# Antibody mutations at the interface with a Clavibacter septum formation-related protein

The site poses a problem of mixed chemistry: aliphatic and aromatic side chains lie among acidic and basic residues and a glycine-rich loop, so a binder must cover nonpolar surface while accommodating charges and backbone polar groups. The target is a septum formation-related domain-containing protein from Clavibacter michiganensis, possibly a single domain of it, and the binder is an antibody Fv. All structures and effects on binding are computed rather than measured, and reflect how a structure prediction model judges the interface.

Target sequence: MQGPAAAGVQAWDALLGGECIEPYATPWEEEFTVVDCGSEHHAQMVARVALPQTGDEFPGEDAVRDSADELCIADTVIDYAAARAYDDVQYQAAYPISQDEWMAGDRDVYCFVSRAGGGTFTGTIGVPQPPVVP

Starting design: VH: EVQLQQSGAELVRPGALVKLSCKASGFRVRVNPIHWVKQRPEQGLEWIGWINAFIGETIYDPRFRGKASITADTSSNTAYLQLSSLTSEDAAVYYCATLYPPGKTPDFYWGQGTTLTVSA VL: DIQMTQSPSSLFASLGGKVTITCKASQDISNYLAWFQHKPGKGPRLLIHYADRLRPGIPSRFSGSGSGRDYSFSISNLEPEDIATYYCLQQYSGYTFGGGTKLEIK

Structure prediction before any mutation:
């Protein structure tokens, strides 16, 4: 599936990469309102990326967090020239944090950018992402 | 187990320079900004600025430009606040802080504070 | 830069009573506002984020409300441990603390 998902209310696991989000508080919401990236928005979900760990045993929160950080800050995900136009861009992510989530098949990182000062973006911060593979 | 461990109390002379440290554990300074906050009993809390190593930016409140310099060493996971040309107005408790985790209920984590005294 | 005007600067109240503290921003901050409790010798304690979202573990007698430029924070059923200084913090563009409200309980 090629992102971004359609404008309107979307479930958290319907996001594909590139979605501009308004309002935004945390990457852990159950639903997000997707808006046109040309309008002001407080966040962008820039990428949905598979974690590298495999198997049935949850790798531990530290390992997953370290993987998420490396995946989400890559220059294939963040357009750093665009990000530096807003001097307070921060990264946040949602990912599996328990054995229960891992066993349920949650294997993706959802990478978000927002402004630490709480301001808005106009336009995109993320690099266009490849389709999410079923 | 997010923790911010700040350097100990400082007693310095007017006109001197001081560098305060804030060592992070439980998260990486490389991807989470570190804020610095000044606290004086009669003046309340004042945001000094932050370092955002994720995008390589440092931001200061205008009141602290020329006074404060914020840096980070990502290999030691430590942020620093340098204060120059010290006066009695700089005597305060200085906190470092971060917003973490990017989970369901993020919180502000605060260091224990570093007391700076400026003596004549 | 965004200025925050917090009122009142100090406040006296009775045990079991209710108090309300306000913060007004110089521009619309879209609910990017937090409320902190600060006691001497401790780091500030986050009570409310995003204007009205109470942190887990914070008693429900604390509440926040508001939108746009105008925000309020209330404590009902005042208890002795509520003696503290309270600050708002805007997080919309940069970070700006309100001037603080020192609460005394009689």
């Amino acid at each position: 599936m090629q992102g971004p998902a359609a404008a309107g209310v979307q479930a958290w696991d319907a996001l594909l990469g590139g979605e501009c989000i308004e309002p935004y508080a945390t990457p852990w919401e159950e639903e997000f309102t997707v808006v046109d990236c040309g309008s002001e928005h407080h966040a962008q979900m820039v990428a949905r990326v598979a974690l590298p760990q495999t198997g049935d045993e949850f790798p531990g929160e530290d390992a997953v967090r370290d993987s998420a950080d490396e995946l989400c800050i890559a220059d294939t995900v963040i357009d750093y020239a665009a990000a530096r136009a807003y001097d307070d861009v921060q990264y946040q992510a949602a990912y599996p944090i328990s054995q229960d989530e891992w066993m349920a098949g949650d294997r993706d990182v959802y990478c978000f950018v927002s402004r630490a000062g709480g301001g808005t973006f106009t336009g995109t911060i993320g690099v266009p992402q490849p389709p999410v593979v079923p | 187990e997010v923790q911010l461990q700040q350097s100990g109390a400082e007693l310095v002379r007017p006109g001197a320079l001081v560098k305060l440290s804030c060592k992070a554990s439980g998260f990486r300074v490389r991807v989470n900004p570190i804020h610095w906050v000044k606290q004086r009993p009669e003046q309340g809390l004042e945001w000094i600025g932050w370092i955002n190593a994720f995008i390589g930016e440092t931001i200061y409140d205008p009141r602290f430009r020329g006074k404060a310099s914020i840096t980070a060493d990502t290999s030691s996971n430590t942020a620093y606040l340098q204060l120059s040309s010290l006066t009695s107005e700089d005597a305060a408790v200085y906190y470092c802080a971060t917003l973490y985790p990017p989970g369901k209920t993020p919180d502000f984590y605060w260091g224990q504070g570093t007391t700076l005294t400026v003596s004549a | 830069d965004i200025q925050m005007t917090q009122s009142p600067s100090s406040l006296f109240a009775s045990l079991g009573g209710k108090v309300t503290i306000t913060c007004k921003a110089s521009q619309d901050i879209s609910n990017y506002l937090a409320w902190f409790q600060h006691k001497p010798g401790k780091g500030p304690r986050l009570l409310i984020h995003y204007a009205d979202r109470l942190r887990p573990g914070i008693p429900s007698r604390f509440s926040g409300s508001g939108s746009g430029r105008d925000y309020s924070f209330s404590i009902s059923n005042l208890e002795p441990e509520d003696i503290a200084t309270y600050y708002c913090l805007q997080q919309y563009s940069g970070y700006t603390f309100g001037g603080g409200t020192k609460l005394e309980i009689k």

Binder residues are marked HC (heavy chain) or LC (light chain) and numbered sequentially along each chain. The starting Fv serves as the first working design.

1. HC W50K's position is first tested with arginine: HC W50R/F54K is predicted to be strongly deleterious. In the working design, HC W50 rests against target D88 and A116, and HC F54 against target I73, I78, Y80, V89, Q90 and Y91. The variant cannot be placed reliably. A charged lysine probably suits this largely nonpolar patch poorly, although the two mutations are not separated.

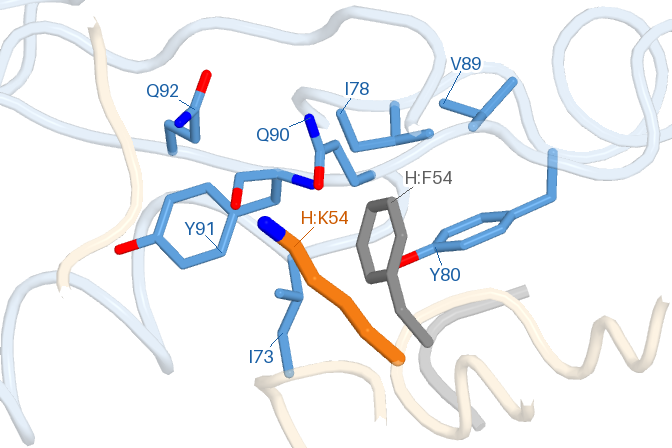
HC F54K overlaid on the earlier pose, with the old side chain gray, the new one orange, and target I73, I78, Y80 and V89 to Q92 blue. The close-ups each come from a single predicted structure, whose polar contacts are dashed; only those that persist from model to model count as bonds in the text.

2. With HC L99Q, the modelled interface improves greatly. The leucine has no consistent target contact, whereas the glutamine lies against target A116. The pose shifts: HC R30 gains a salt bridge to target D69, HC R28 approaches the like-charged target R65, and HC W50 and F54 lose contact with target D88 and Y80, respectively. The gain may owe as much to this repositioning as to the glutamine's own contact. The mutation is carried forward.

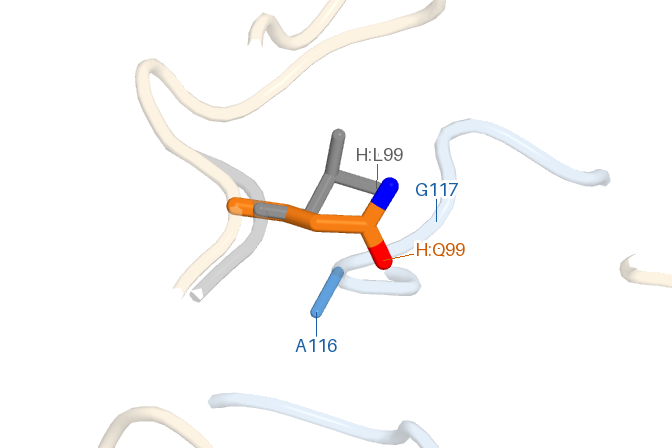
HC L99Q beside target A116 and G117, with the old binder overlaid on the new pose.

3. HC I55M is computed to be highly unfavorable. The isoleucine fits against target Y80, R84, D87 and V89, and its backbone hydrogen bonds to R84. Methionine contacts only target Y80 and A83, in a different pose, suggesting that shape matters here as well as hydrophobicity.

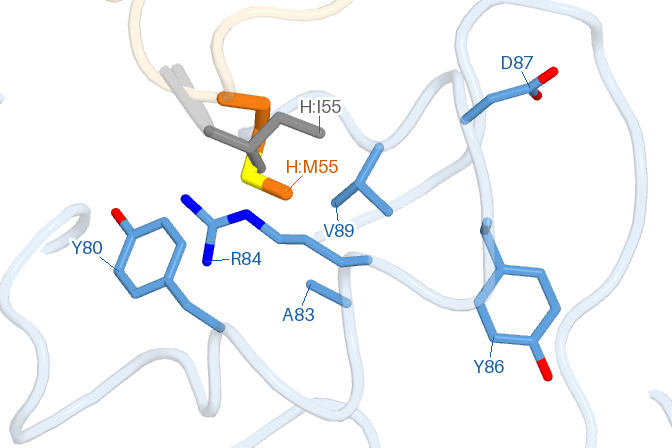
HC I55M among target Y80, A83, R84, D87 and V89.

4. The modelled interface deteriorates sharply with LC Q91M. The glutamine only grazes target G117, while the methionine forms a main-chain hydrogen bond with the backbone of target G118. The pose moves, however, and the salt bridge between HC R30 and target D69 disappears, which may outweigh the contacts gained.

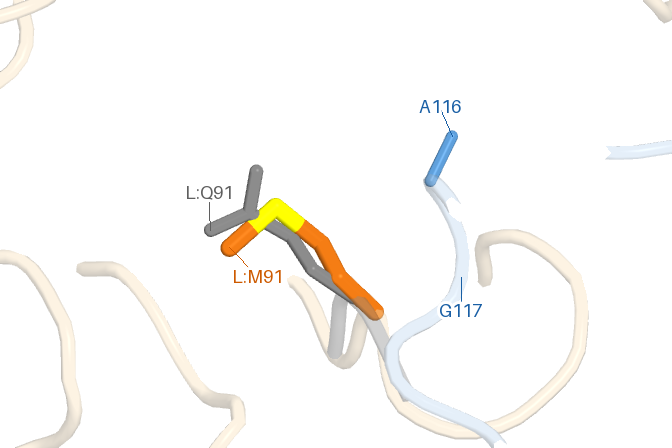
LC Q91M near target A116 and G117, with the old binder overlaid on the new pose.

5. HC I55T is predicted to be severely deleterious. No reliable pose emerges to replace the isoleucine's contacts with target Y80, R84, D87 and V89. Threonine keeps the branching but is smaller and more polar, so branching alone appears insufficient.

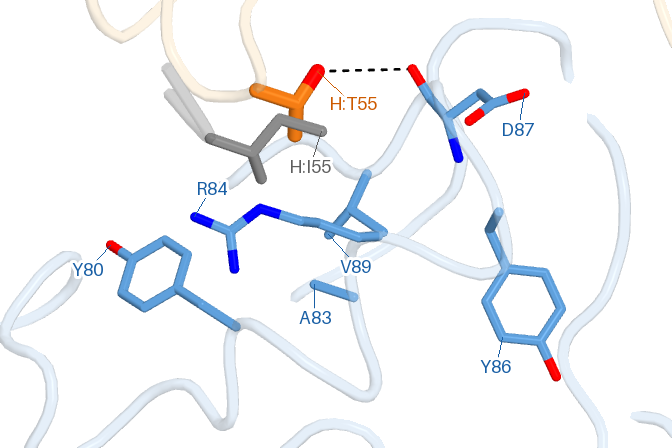
HC I55T with target Y80, R84, D87 and V89.

6. HC R28T/K104D is computed to be very unfavorable. HC T28 gives up the arginine's salt bridge to target D69, along with its proximity to target R65, and HC R30 also loses its bridge to D69. HC D104 meets target A25, whereas the lysine lies against target H42. Lost charge pairing is a plausible cause, but either mutation could contribute.

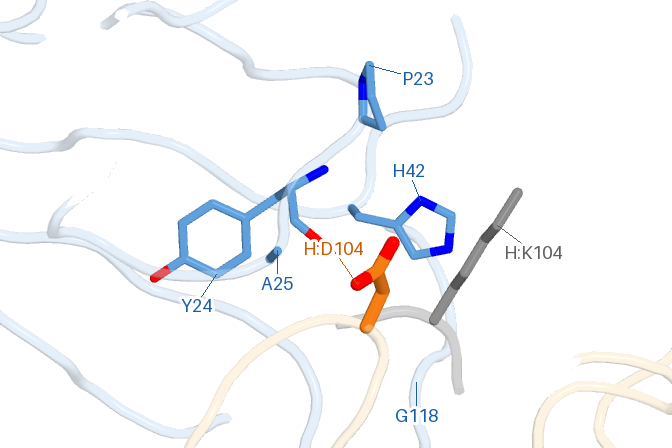
HC K104D near target Y24, A25, H42 and G118.

7. With HC V31I/I55N, the modelled interface deteriorates markedly. HC V31 originally contacts target Y91, with a hydrogen bond between their backbones, and HC I55 covers the surface around target Y80 and V89. The variant has no dependable pose. Designs 3 and 5 make loss of HC I55 the likelier cause, leaving the effect of HC V31I unresolved.

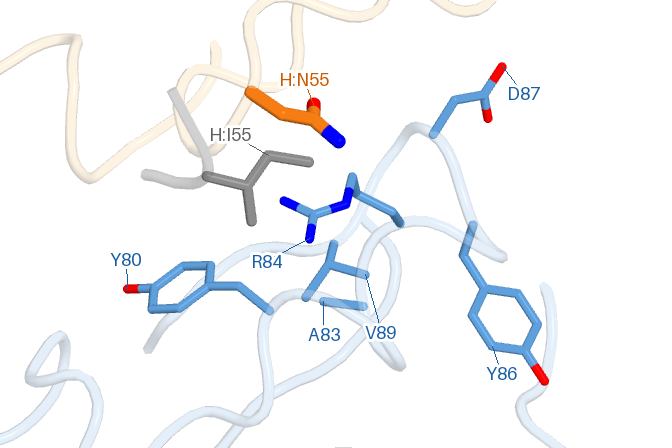
HC I55N beside target Y80, R84, D87 and V89.

8. HC N52H is predicted to be strongly deleterious. The asparagine hydrogen bonds to the backbone of target D87 and V89. Histidine keeps only the bond to V89 and leans on target D88 and Q90 in a different pose. Its bulkier ring probably cannot reproduce the compact amide's geometry.

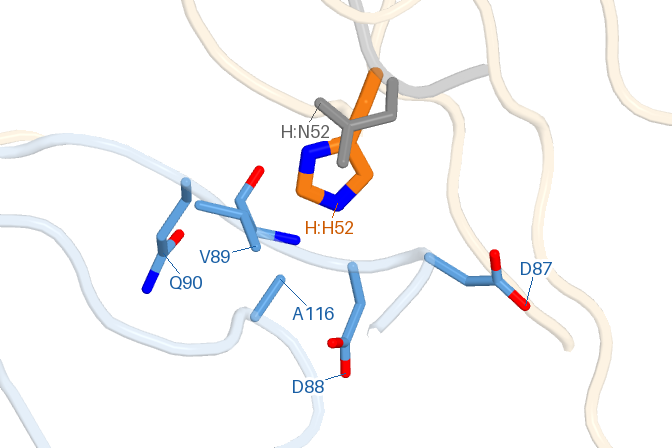
HC N52H with target D87, D88, V89 and Q90.

9. Combining HC Q99L with LC Q91E is computed to be highly unfavorable. HC L99 leaves target A116 and merely brushes target Q92, while LC E91 trades a marginal contact with target G117 for marginal ones with H42 and G118. In the shifted pose, HC R28 and R30 pair with target E70, and HC R30 releases D69. Reversing the mutation from design 2 probably explains much of the loss; the glutamate's share is unknown.

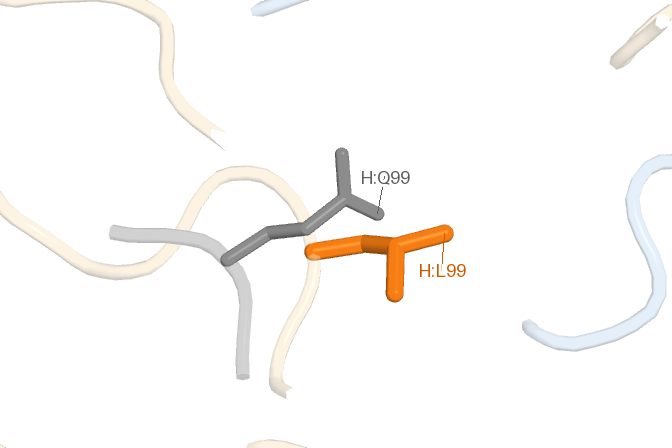
HC Q99L, with the old binder overlaid on the new pose and no target residue near enough to draw.

10. HC V31R is predicted to be beneficial. The arginine preserves the valine's packing and backbone hydrogen bond with target Y91 and adds a salt bridge to target D69, which HC R30 relinquishes. HC F54 also regains target Y80. Arginine seems to suit the position because its aliphatic stem can lie along the tyrosine while its charged tip reaches the carboxylate. The mutation joins the working design.

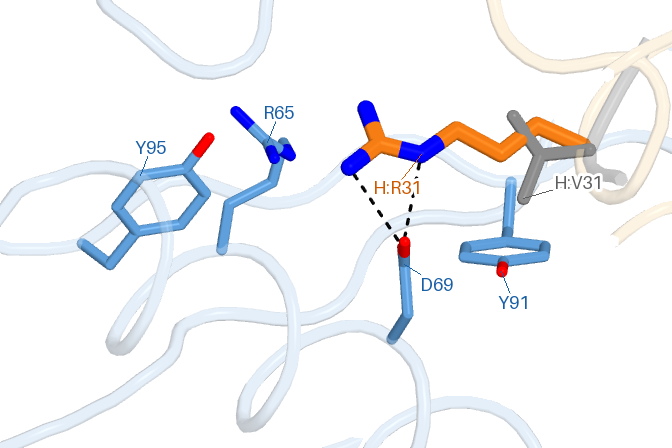
HC V31R among target R65, D69, Y91 and Y95.

11. The modelled interface improves with HC P33L/LC Y32Q. HC L33 contacts target D88 and A116, as the proline does, while LC Q32 loses the tyrosine's contact with target G119. Hydrogen bonds from HC R31, N32 and W50 to target Y91, Q90 and D87, respectively, are also lost. Leucine may fill the space better, but the contacts do not explain the gain, and neither mutation is tested alone. Both are carried forward.

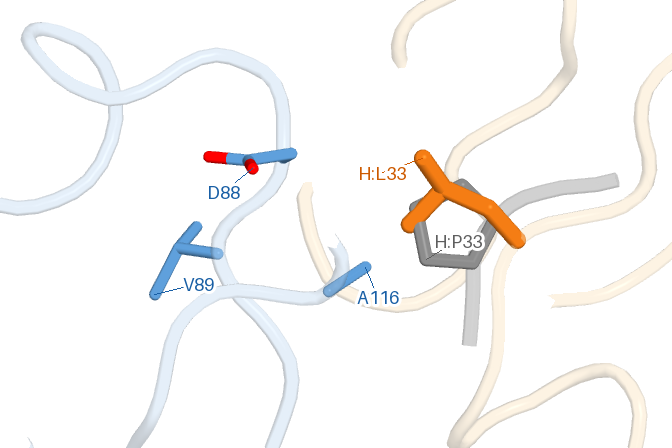
HC P33L beside target D88, V89 and A116.

12. HC W50K/P102T is computed to be very unfavorable. In the working design, HC W50 lies against target D87 and HC P102 against target Y24 and Q92; the variant cannot be positioned with confidence. Losing the broad indole surface, the proline's rigidity, or both may be responsible.

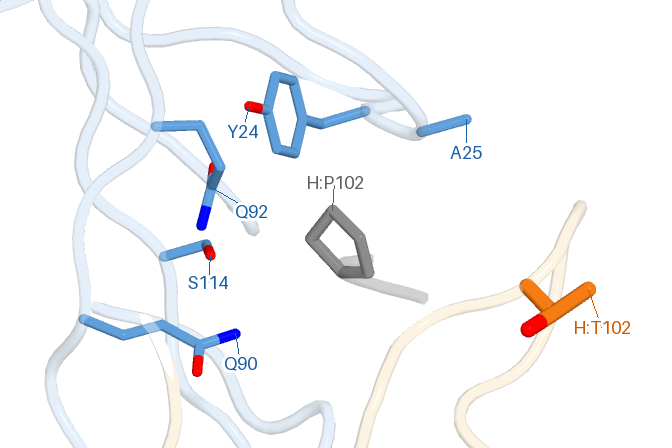
HC P102T overlaid on the earlier pose, near target Y24, A25, Q90 and Q92.

13. HC Q99T is predicted to be deleterious. The glutamine sits against target A116, which threonine scarcely reaches. Since leucine also fares worse here, the position appears to favor length and polarity together.

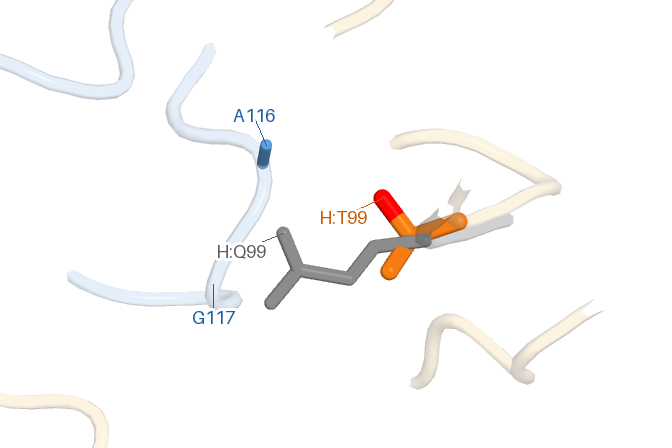
HC Q99T with target A116 and G117.

14. HC G103S is predicted to be about neutral. The glycine skims target Y24, R115 and G118, and the serine settles against target A25. The small added side chain seems tolerated without clear benefit, and the working design keeps glycine.

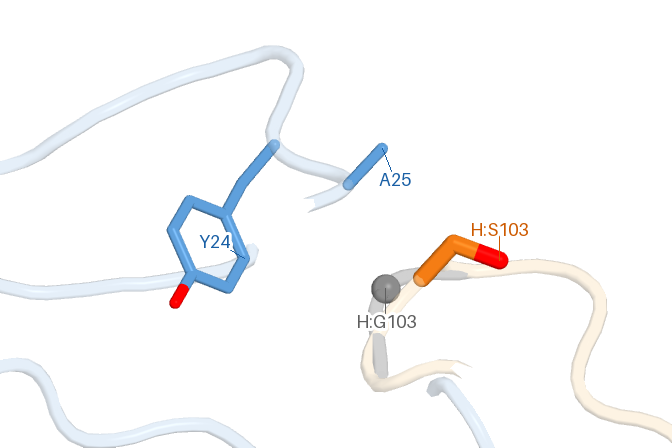
HC G103S beside target Y24 and A25.

15. With LC Y95H, the modelled interface deteriorates. The tyrosine makes only glancing contact with target G117, and histidine has no persistent target contact. So small a difference does not readily explain the result.

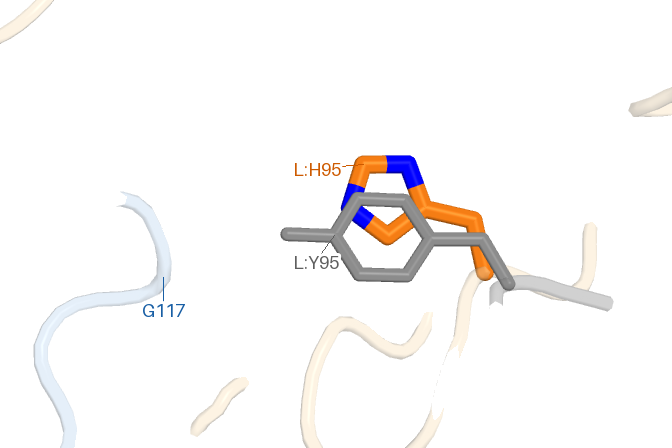
LC Y95H near target G117.

The best design overall is design 11, which carries HC V31R/P33L/L99Q and LC Y32Q. Its interface is modelled with confidence and is computed to be far more favorable than that of the starting Fv.

Final design: VH: EVQLQQSGAELVRPGALVKLSCKASGFRVRRNLIHWVKQRPEQGLEWIGWINAFIGETIYDPRFRGKASITADTSSNTAYLQLSSLTSEDAAVYYCATQYPPGKTPDFYWGQGTTLTVSA VL: DIQMTQSPSSLFASLGGKVTITCKASQDISNQLAWFQHKPGKGPRLLIHYADRLRPGIPSRFSGSGSGRDYSFSISNLEPEDIATYYCLQQYSGYTFGGGTKLEIK

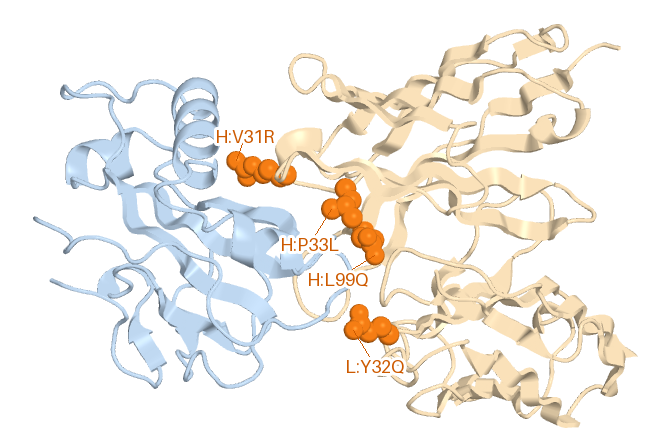
The final complex, with the target pale blue, the binder pale orange, and side chains that differ from the start as orange spheres.

The predictions favor an interface carried by the heavy chain. At its center, aromatic HC F54 covers the nonpolar patch around target I73, I78, Y80, V89, Y91 and V113, branched hydrophobic HC I55 fits beside it, and the small amide of HC N52 bonds to the target backbone at D87 and V89. Around this core, the predictions favor arginines at HC 28 and 31 to pair with target D69, and glutamine at HC 99 to reach target A116. HC L33 and LC Q32 are supported only as a pair.

Changes to avoid, by the same predictions, are methionine or small polar residues at HC 55, histidine at HC 52 or LC 95, leucine or threonine at HC 99, and methionine at LC 91. Basic replacements for HC W50 and F54 also look unfavorable, although that evidence comes only from paired mutations.